Target, a DUF3077 domain-containing protein (possibly a single domain of it): MIKPTPNPPISLFTVADHLKTEDLLVNLTETLASAEALMSDFAFELDGAKREGALGVTQLIGLAKLLADRVLESSERLTA

Starting antibody Fv: VH: EVQLQQSGTVLARPGASVKMSCEASGYTYFALWTHWVKQRPGQGLEWIGAINPYADITSYIQKFKGKAKLTAVTSTTSVYMELSSLTNEDSAVYYCTLVSRSRGISYWGQGTLVTVSA VL: EIVLTQSPVTLSVTPGDSVSLSCRASRDISNYLHWFQQTSHESPRLLIKYASTLVSGIPSRFSGSGSGTDFTLSINSVETEDFGMYFCQQTLTIKLTFGGGTKLEIK

Structure prediction before any mutation:
């Protein structure tokens, strides 16, 4: 049996089309938090300048997450 | 509300394999990791591994590589763990937990008891 | 690798006493530290998230403090339903790490 592709683009876009902005933002922040944690796993296997670079990426992802959280908070207030 | 339902108690003999399930309901988030944790009687919690079906990533602690296999059904919130080559050391309660890192919340299944005896 | 070390291993107290439980991380984990309660034969129950944020529905006698490597769970005026195991968990990484636990038992 041929295995389908792991991330079919049509499925994701279809789900996104049916989600409200708030739900999209929640999933965005969760995806960013997941990437942050994955990069942290990777960074702890590195030393020196490579580790510092990986931690910097982790912090940039964390900033993106904070910005997304702020947009989500503002969106929730508008719907209140 | 998010709920995780795990499959029932398993009685197995040494050398066998067992496949257990964890089914989540009550949420619309699809980027979460499902983690599996082992707890022997009177002992602490031991991380086995985790799966993110949307990112198509699995991760295992070294001790469980080759011992545990995590799979998921792509269109549902069901995750499975198969334990192979069972020994008495595998007798434990196995929990699934769905971790939301953005909200800081963990949801835990009720546990699956596995008993391995001759 | 992140190791979480809990102390003490056991606390024997009388209902009404106040207690503090310690969790120490081997690396700076910022505030990615969470506290769980596990009573006999049940799955863990989240009490405190992000080191100090009380989870909705958890009694206010529970509180958490700390950041970086040193974290504390406090219980003001222990009640009979509070006896059981307490453990900390970090979520800085995908690989979760748990402390060894502190058993809170009746004296």
């Amino acid at each position: 049996m041929i295995k389908p592709t792991p991330n079919p683009p049509i499925s994701l876009f279809t789900v996104a089309d049916h989600l409200k902005t708030e739900d999209l933002l929640v999933n965005l922040t969760e995806t960013l938090a997941s990437a942050e944690a994955l990069m942290s796993d990777f960074a702890f296997e590195l030393d020196g300048a490579k580790r510092e670079g990986a931690l910097g990426v982790t912090q940039l992802i964390g900033l993106a997450k904070l910005l997304a959280d702020r947009v989500l908070e503002s969106s929730e207030r508008l719907t209140a | 509300e998010v709920q995780l339902q795990q499959s029932g108690t398993v009685l197995a003999r040494p050398g066998a394999s067992v496949k257990m399930s964890c089914e989540a309901s009550g949420y619309t988030y699809f980027a979460l990791w499902t983690h599996w944790v082992k707890q022997r009687p009177g002992q602490g919690l031991e991380w086995i591994g985790a799966i993110n079906p949307y990112a198509d990533i699995t991760s295992y602690i070294q001790k469980f590589k080759g011992k545990a296999k995590l799979t998921a059904v792509t269109s549902t919130t069901s995750v499975y763990m198969e334990l192979s080559s069972l020994t008495n050391e595998d007798s434990a309660v196995y929990y699934c937990t769905l971790v939301s890192r953005s909200r800081g919340i963990s949801y835990w299944g009720q546990g699956t008891l596995v008993t391995v005896s001759a | 690798e992140i190791v979480l070390t809990q102390s003490p291993v056991t606390l024997s107290v009388t209902p009404g006493d106040s207690v503090s439980l310690s969790c120490r991380a081997s690396r700076d984990i910022s505030n990615y530290l969470h506290w769980f309660q596990q009573t006999s034969h049940e799955s863990p129950r989240l009490l405190i998230k992000y080191a100090s944020t009380l989870v909705s529905g958890i009694p206010s006698r529970f509180s958490g403090s700390g950041s970086g490597t040193d974290f504390t769970l406090s219980i003001n005026s222990v009640e009979t339903e509070d006896f059981g195991m307490y453990f900390c968990q970090q979520t800085l990484t995908i690989k979760l790490t748990f402390g060894g636990g502190t058993k809170l038992e009746i004296k």

The site was mostly helical. The heavy chain met the stretch from Val26 to Ala37, while the light chain reached from Glu36 to Phe44 and Arg51. Binder residues carry H: (heavy) or L: (light), unprefixed residues are the target's, and numbering is sequential along each chain. Every structure and binding outcome here was computed, not measured. Each mutant was built on and compared with the reference, the best design up to that point.

With H:S102A in the binder, engagement with the target was predicted to be preserved. This CDR-H3 position lost its side-chain hydrogen bond to Glu30 but kept its backbone bond there and its packing against Thr29 and Glu30. The hydroxyl seemed dispensable, and the reference stayed unchanged.

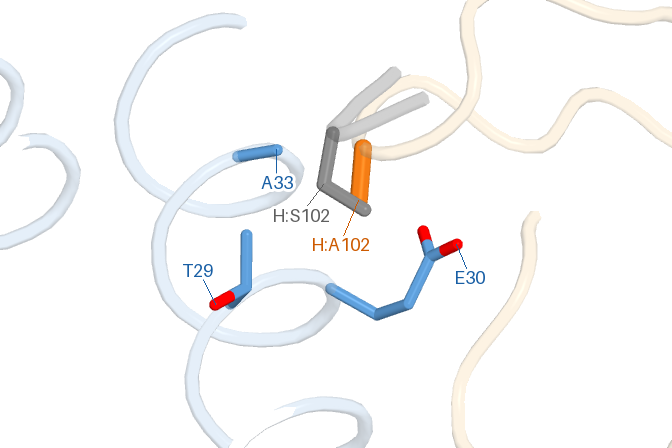
H:S102A beside Thr29, Glu30 and Ala33, with the old side chain gray, the new one orange and target residues blue. In every panel, a dashed line is a polar contact in that particular model; the discussion ignores those that don't recur across predictions.

When H:W33F/H:Y54T/H:S102Y was made, predicted binding was comparable. H:Phe33 in CDR-H1 rested against Ser34 where tryptophan had hydrogen-bonded to it, and H:54 made no lasting contact in either form. H:Tyr102 kept the backbone bond to Glu30 and reached Leu72, suggesting room for a large side chain. The swaps were not kept.

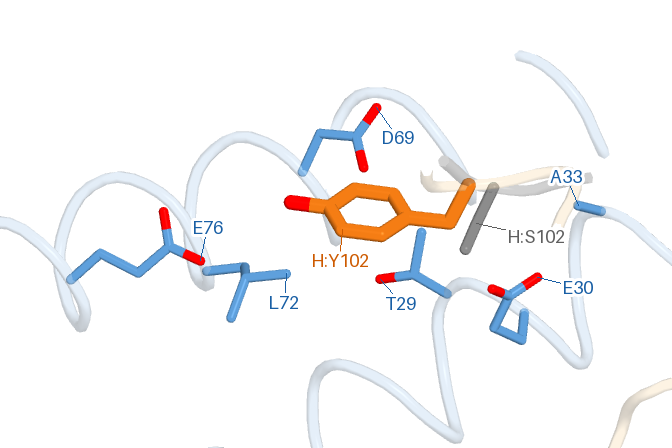
H:S102Y with Thr29, Glu30, Ala33, Asp69, Leu72 and Glu76.

Once H:R103I was in the sequence, predicted affinity was essentially unchanged. The CDR-H3 arginine had only grazed Val26 and Glu30, so little was apparently lost when isoleucine made no stable contact. Arginine stayed.

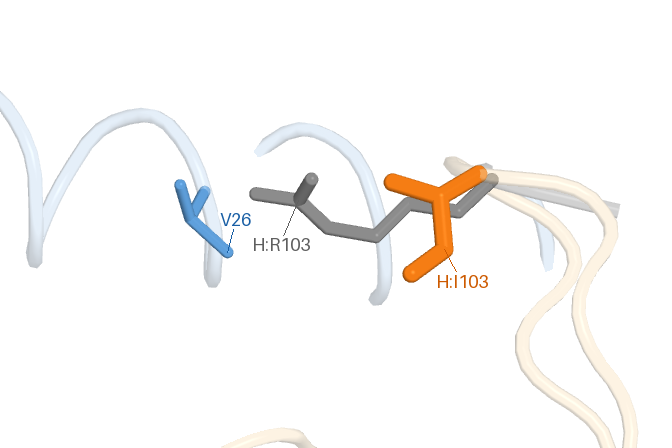
H:R103I near Val26.

The affinity prediction for H:S102A/L:R27E/L:L92F was an improvement over the reference. In CDR-L1, L:Arg27 had sat close to the likewise positive Arg51, whereas glutamate formed a salt bridge with it and still lay against Phe44. In CDR-L3, L:Phe92 kept leucine's contact with Phe44, added packing on Ser40 and Leu55, and gained a backbone hydrogen bond to Ser40. Since H:S102A alone had been neutral, the gain probably came from one or both light-chain swaps. This mutant became the reference.

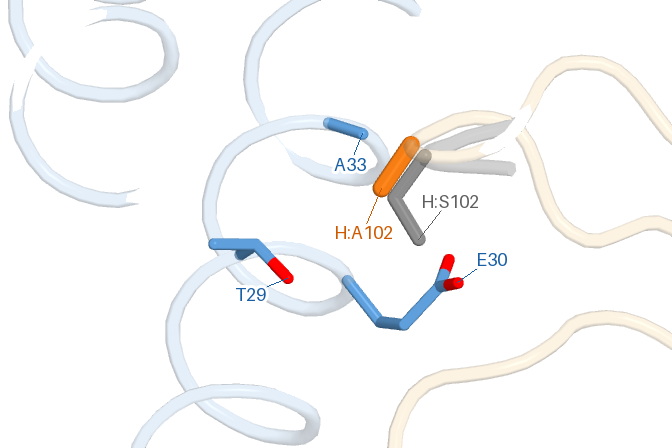
H:S102A with Thr29, Glu30 and Ala33.

The L:I94L mutant was expected to bind about as well as the reference. Leucine in CDR-L3 kept the packing on Ala37 and Leu38 and the backbone bond to Asp41, while trading packing on Asp41 for a main-chain bond with Ala37. Either aliphatic isomer seemed to fit, and isoleucine was retained.

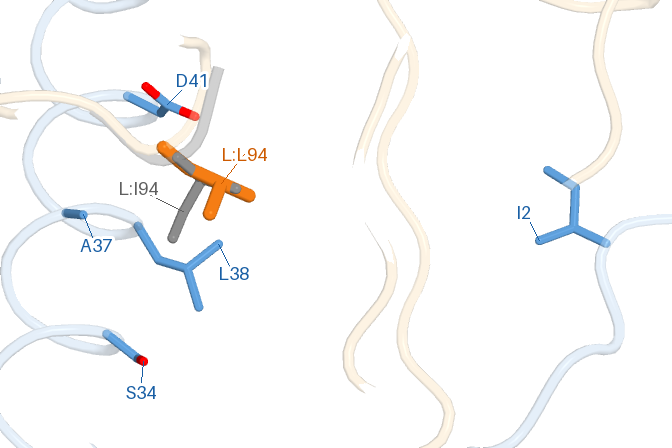
L:I94L among the target's Ile2, Ser34, Ala37, Leu38 and Asp41.

For L:Y32G, the bottom line was poorer predicted binding. The CDR-L1 tyrosine had packed against Glu36 and hydrogen-bonded to both Glu36 and Lys65, as its hydroxyl can donate and accept. Glycine reached neither, which probably explained the decline, and the swap was dropped.

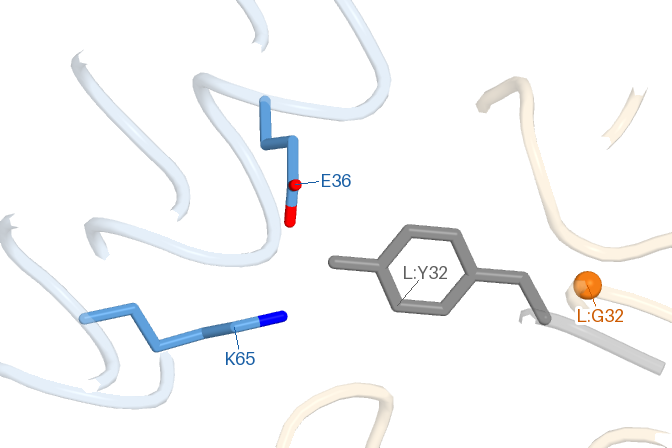
L:Y32G opposite Glu36 and Lys65.

With H:A102G/L:Y32I/L:I94E in the binder, predicted engagement was severely impaired. Isoleucine at L:32 also lost tyrosine's contacts, and H:Gly102 kept its backbone bond to Glu30 but none of its packing. L:Glu94 still touched Ala37 and Leu38, but brought a negative charge near Asp41. The binder shifted on the target, and L:Phe92 lost its bond to Ser40. Any of the swaps could have contributed, and none was kept.

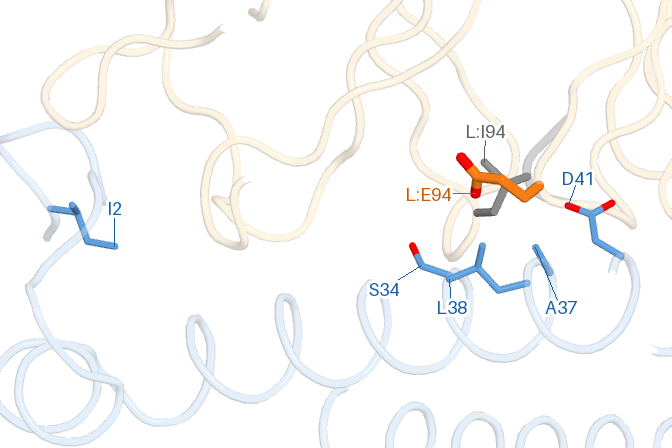
L:I94E among the target's Ile2, Ser34, Ala37, Leu38 and Asp41.

When H:A31V/H:W33F/H:S100G was made, binding was predicted to be poorer. H:Val31 lay against Asn27 instead of Glu30 and Thr31, H:Phe33 lost the Ser34 hydrogen bond and the Leu38 contact, and H:Gly100 could not supply serine's bond to Glu30. The binder moved, gaining some CDR-H3 contacts but pulling H:Phe30 off Asn27. H:W33F had appeared in a neutral mutant earlier, which cast some suspicion on the other swaps without settling the cause. The reference stood.

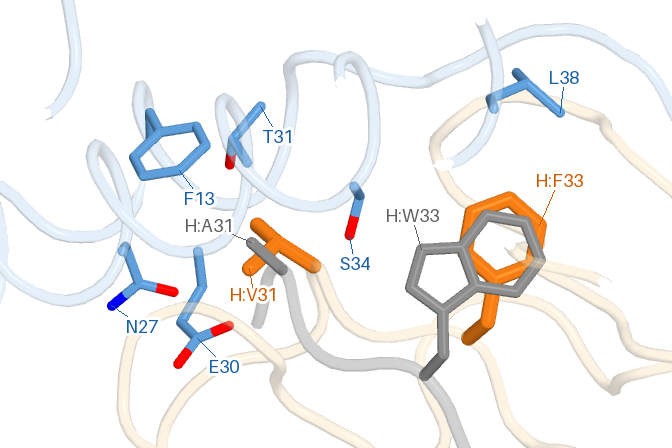
H:A31V/H:W33F with Phe13, Asn27, Glu30, Thr31, Ser34 and Leu38.

Once H:I57W/H:T58M/L:T93H was in the sequence, predicted affinity was far lower. In CDR-H2, H:Trp57 packed on Leu38, which isoleucine had only brushed, and H:58 stayed out of contact. L:His93 met Ser40, Asp41 and Phe44 as threonine had. Nearby, however, L:Ile2 left Phe44 and the L:Glu27 salt bridge to Arg51 broke. The larger ring at L:93 may have crowded this corner, though it was not tested alone. The mutant was set aside.

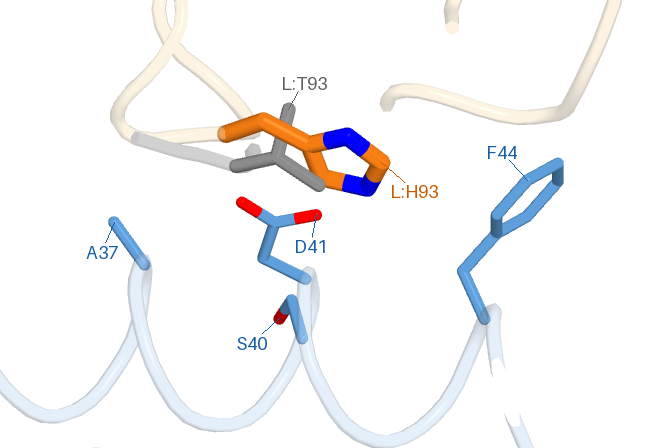
L:T93H against Ala37, Ser40, Asp41 and Phe44.

The affinity prediction for H:S100R was a gain over the reference. Arginine gave up serine's hydrogen bond to Glu30 and packed against Val26 and Glu30. CDR-H1 gained contacts too, with H:Tyr29 reaching Asp23 and the H:Ala31 backbone bonding to Asn27, although some packing elsewhere was lost. A long, positive side chain plausibly suited this acidic surface, even without forming a salt bridge. The mutant became the reference.

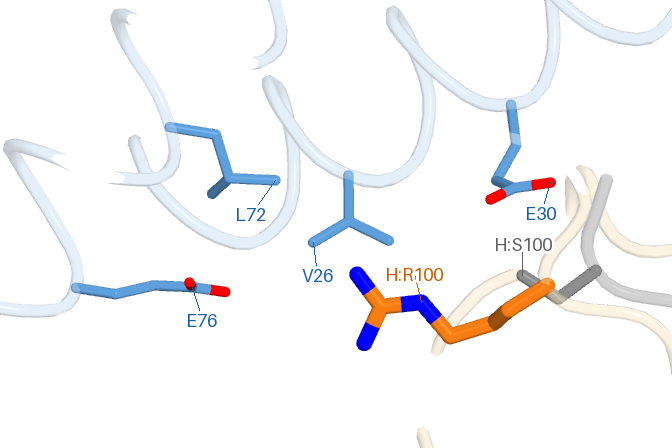
H:S100R with Val26, Glu30, Leu72 and Glu76.

The L:E27R mutant was expected to bind less tightly than the reference. This reversion kept the Phe44 packing but put a positive charge back beside Arg51 in place of the salt bridge. A new bridge from H:Arg100 to Glu30 evidently did not compensate. As a lone swap, it supported charge pairing at L:27 as a contributor to the earlier gain, and glutamate stayed.

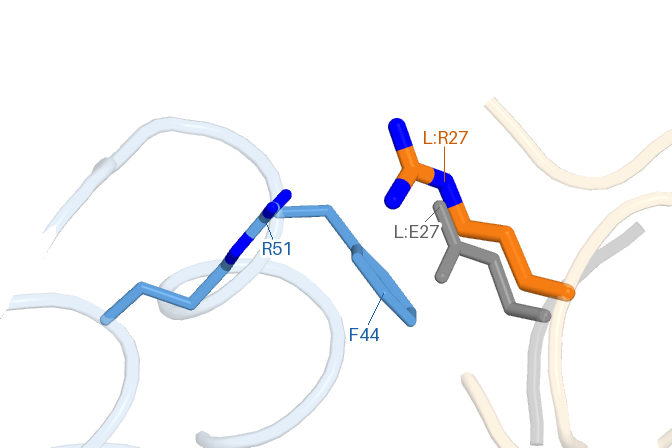
L:E27R beside Phe44 and Arg51.

For H:N52Q/H:I57L/L:L96E, the bottom line was improved predicted binding. Neither H:52 nor L:96 held a target contact before or after, and H:Leu57 only skimmed Thr5 and Leu38. Elsewhere, H:Ser59 came to rest on the target's Ile2, and L:Ile94 gained a main-chain bond with Ala37 and packing on Asp41. The swaps' own contacts did not explain the gain, which may have been indirect. All three entered the reference.

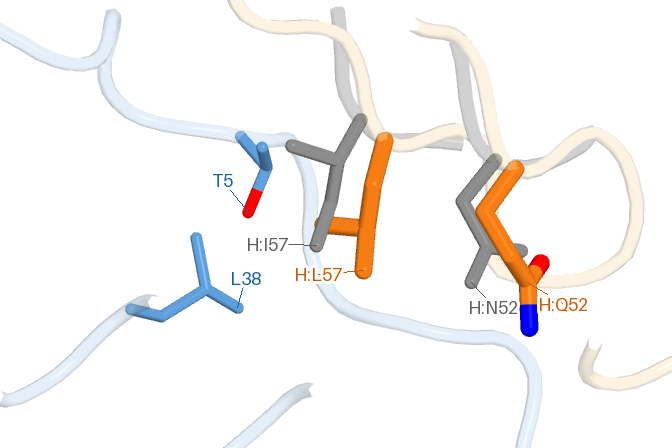
H:N52Q/H:I57L near Thr5 and Leu38.

With H:R100I in the binder, engagement was predicted to be impaired. Isoleucine hardly reached Val26, where arginine had packed. The rest of CDR-H3 also loosened: H:Arg101 left Ala37, H:Ala102 exchanged Lys65 for Val26, and H:Arg103 lost a salt bridge it had by then formed with Asp69. Arginine seemed to seat the loop better than the shorter, uncharged serine or isoleucine, and it was retained.

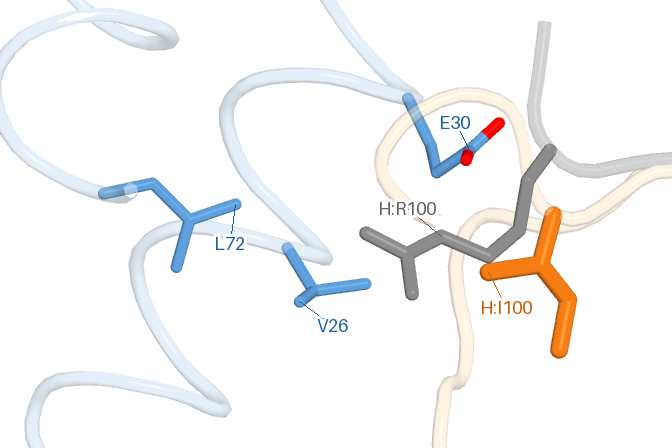
H:R100I with Val26, Glu30 and Leu72.

When H:Y29F/H:S59F/L:T93W was made, predicted binding was much poorer. H:Phe29 kept tyrosine's packing on Asp23, Val26 and Asn27, while H:Phe59 touched Leu38 instead of the target's Ile2. L:Trp93 kept threonine's partners, but L:Ile2 again came off Phe44, and H:Arg100 left Val26 for a salt bridge with Glu30. The parallel with L:His93 suggested limited room at L:93, though the other swaps could not be cleared. None was kept.

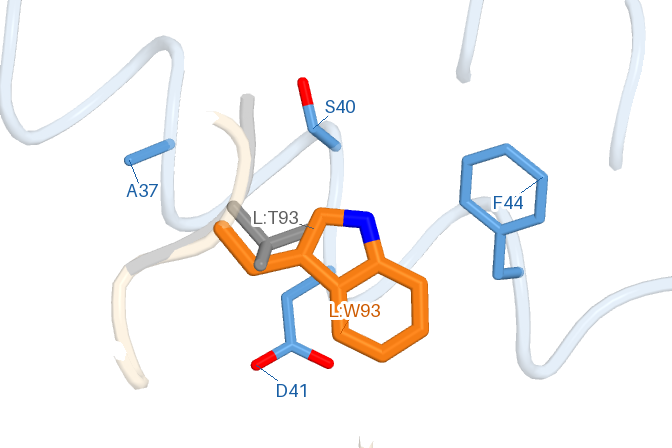
L:T93W against Ala37, Ser40, Asp41 and Phe44.

Once H:Y29A/H:L57H/L:I94Y was in the sequence, predicted affinity fell sharply. The mutant could not be placed reliably on the target, so its contacts were unknown. Alanine removed the ring that had covered Asp23, Val26 and Asn27, histidine replaced a marginal contact, and tyrosine may have been too bulky against Ala37, Leu38 and Asp41. The reference was unchanged.

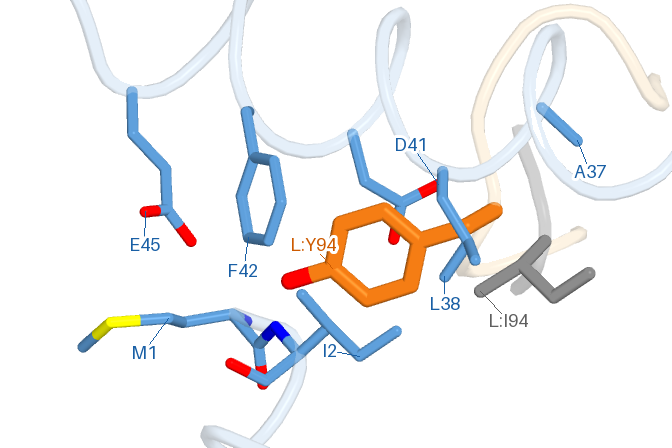
L:I94Y laid onto the reference's pose, with the target's Met1, Ile2, Ala37, Leu38, Asp41, Phe42 and Glu45.

The best design overall carried H:N52Q/H:I57L/H:S100R/H:S102A/L:R27E/L:L92F/L:L96E. It was predicted to bind far better than the start, with a confidently modelled interface.

Final Fv: VH: EVQLQQSGTVLARPGASVKMSCEASGYTYFALWTHWVKQRPGQGLEWIGAIQPYADLTSYIQKFKGKAKLTAVTSTTSVYMELSSLTNEDSAVYYCTLVRRARGISYWGQGTLVTVSA VL: EIVLTQSPVTLSVTPGDSVSLSCRASEDISNYLHWFQQTSHESPRLLIKYASTLVSGIPSRFSGSGSGTDFTLSINSVETEDFGMYFCQQTFTIKETFGGGTKLEIK

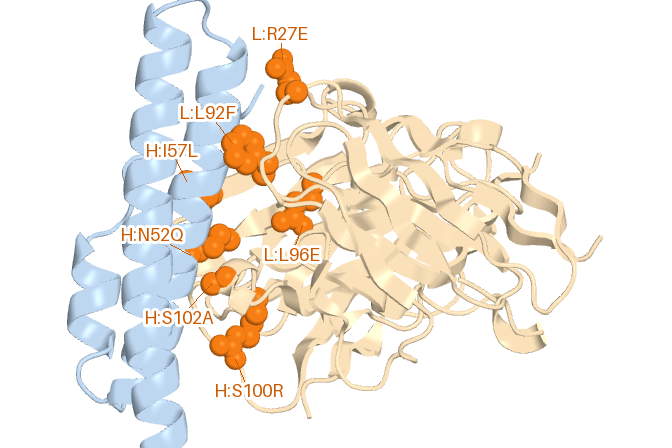
The whole final complex, with the target pale blue, the binder pale orange and side chains that differ from the start as orange spheres.

Against this target, the predictions favored a binder that followed the helical surface and complemented its charges. Single swaps gave the clearest support to glutamate at L:27 opposite Arg51, tyrosine at L:32 between Glu36 and Lys65, and arginine at H:100 over Val26. The rest of CDR-H3 held Glu30 through its backbone and tolerated several side chains at H:102, while H:Arg103 ended up paired with Asp69 and Glu76.

The favored CDR-L3 had phenylalanine at L:92 against Phe44 and Leu55, a compact threonine at L:93, isoleucine or leucine at L:94 over Ala37 and Leu38, and L:Lys95 paired with Asp41. In CDR-H1, the aromatic H:Tyr29, H:Phe30 and H:Trp33 carried contacts from Phe13 to Leu38, though none was tested alone.

The predictions disfavored a positive charge at L:27, loss of the L:32 tyrosine, and a short, uncharged side chain at H:100. Rings at L:93 and glutamate or tyrosine at L:94 also looked best avoided, although that evidence came only from mutants with several swaps.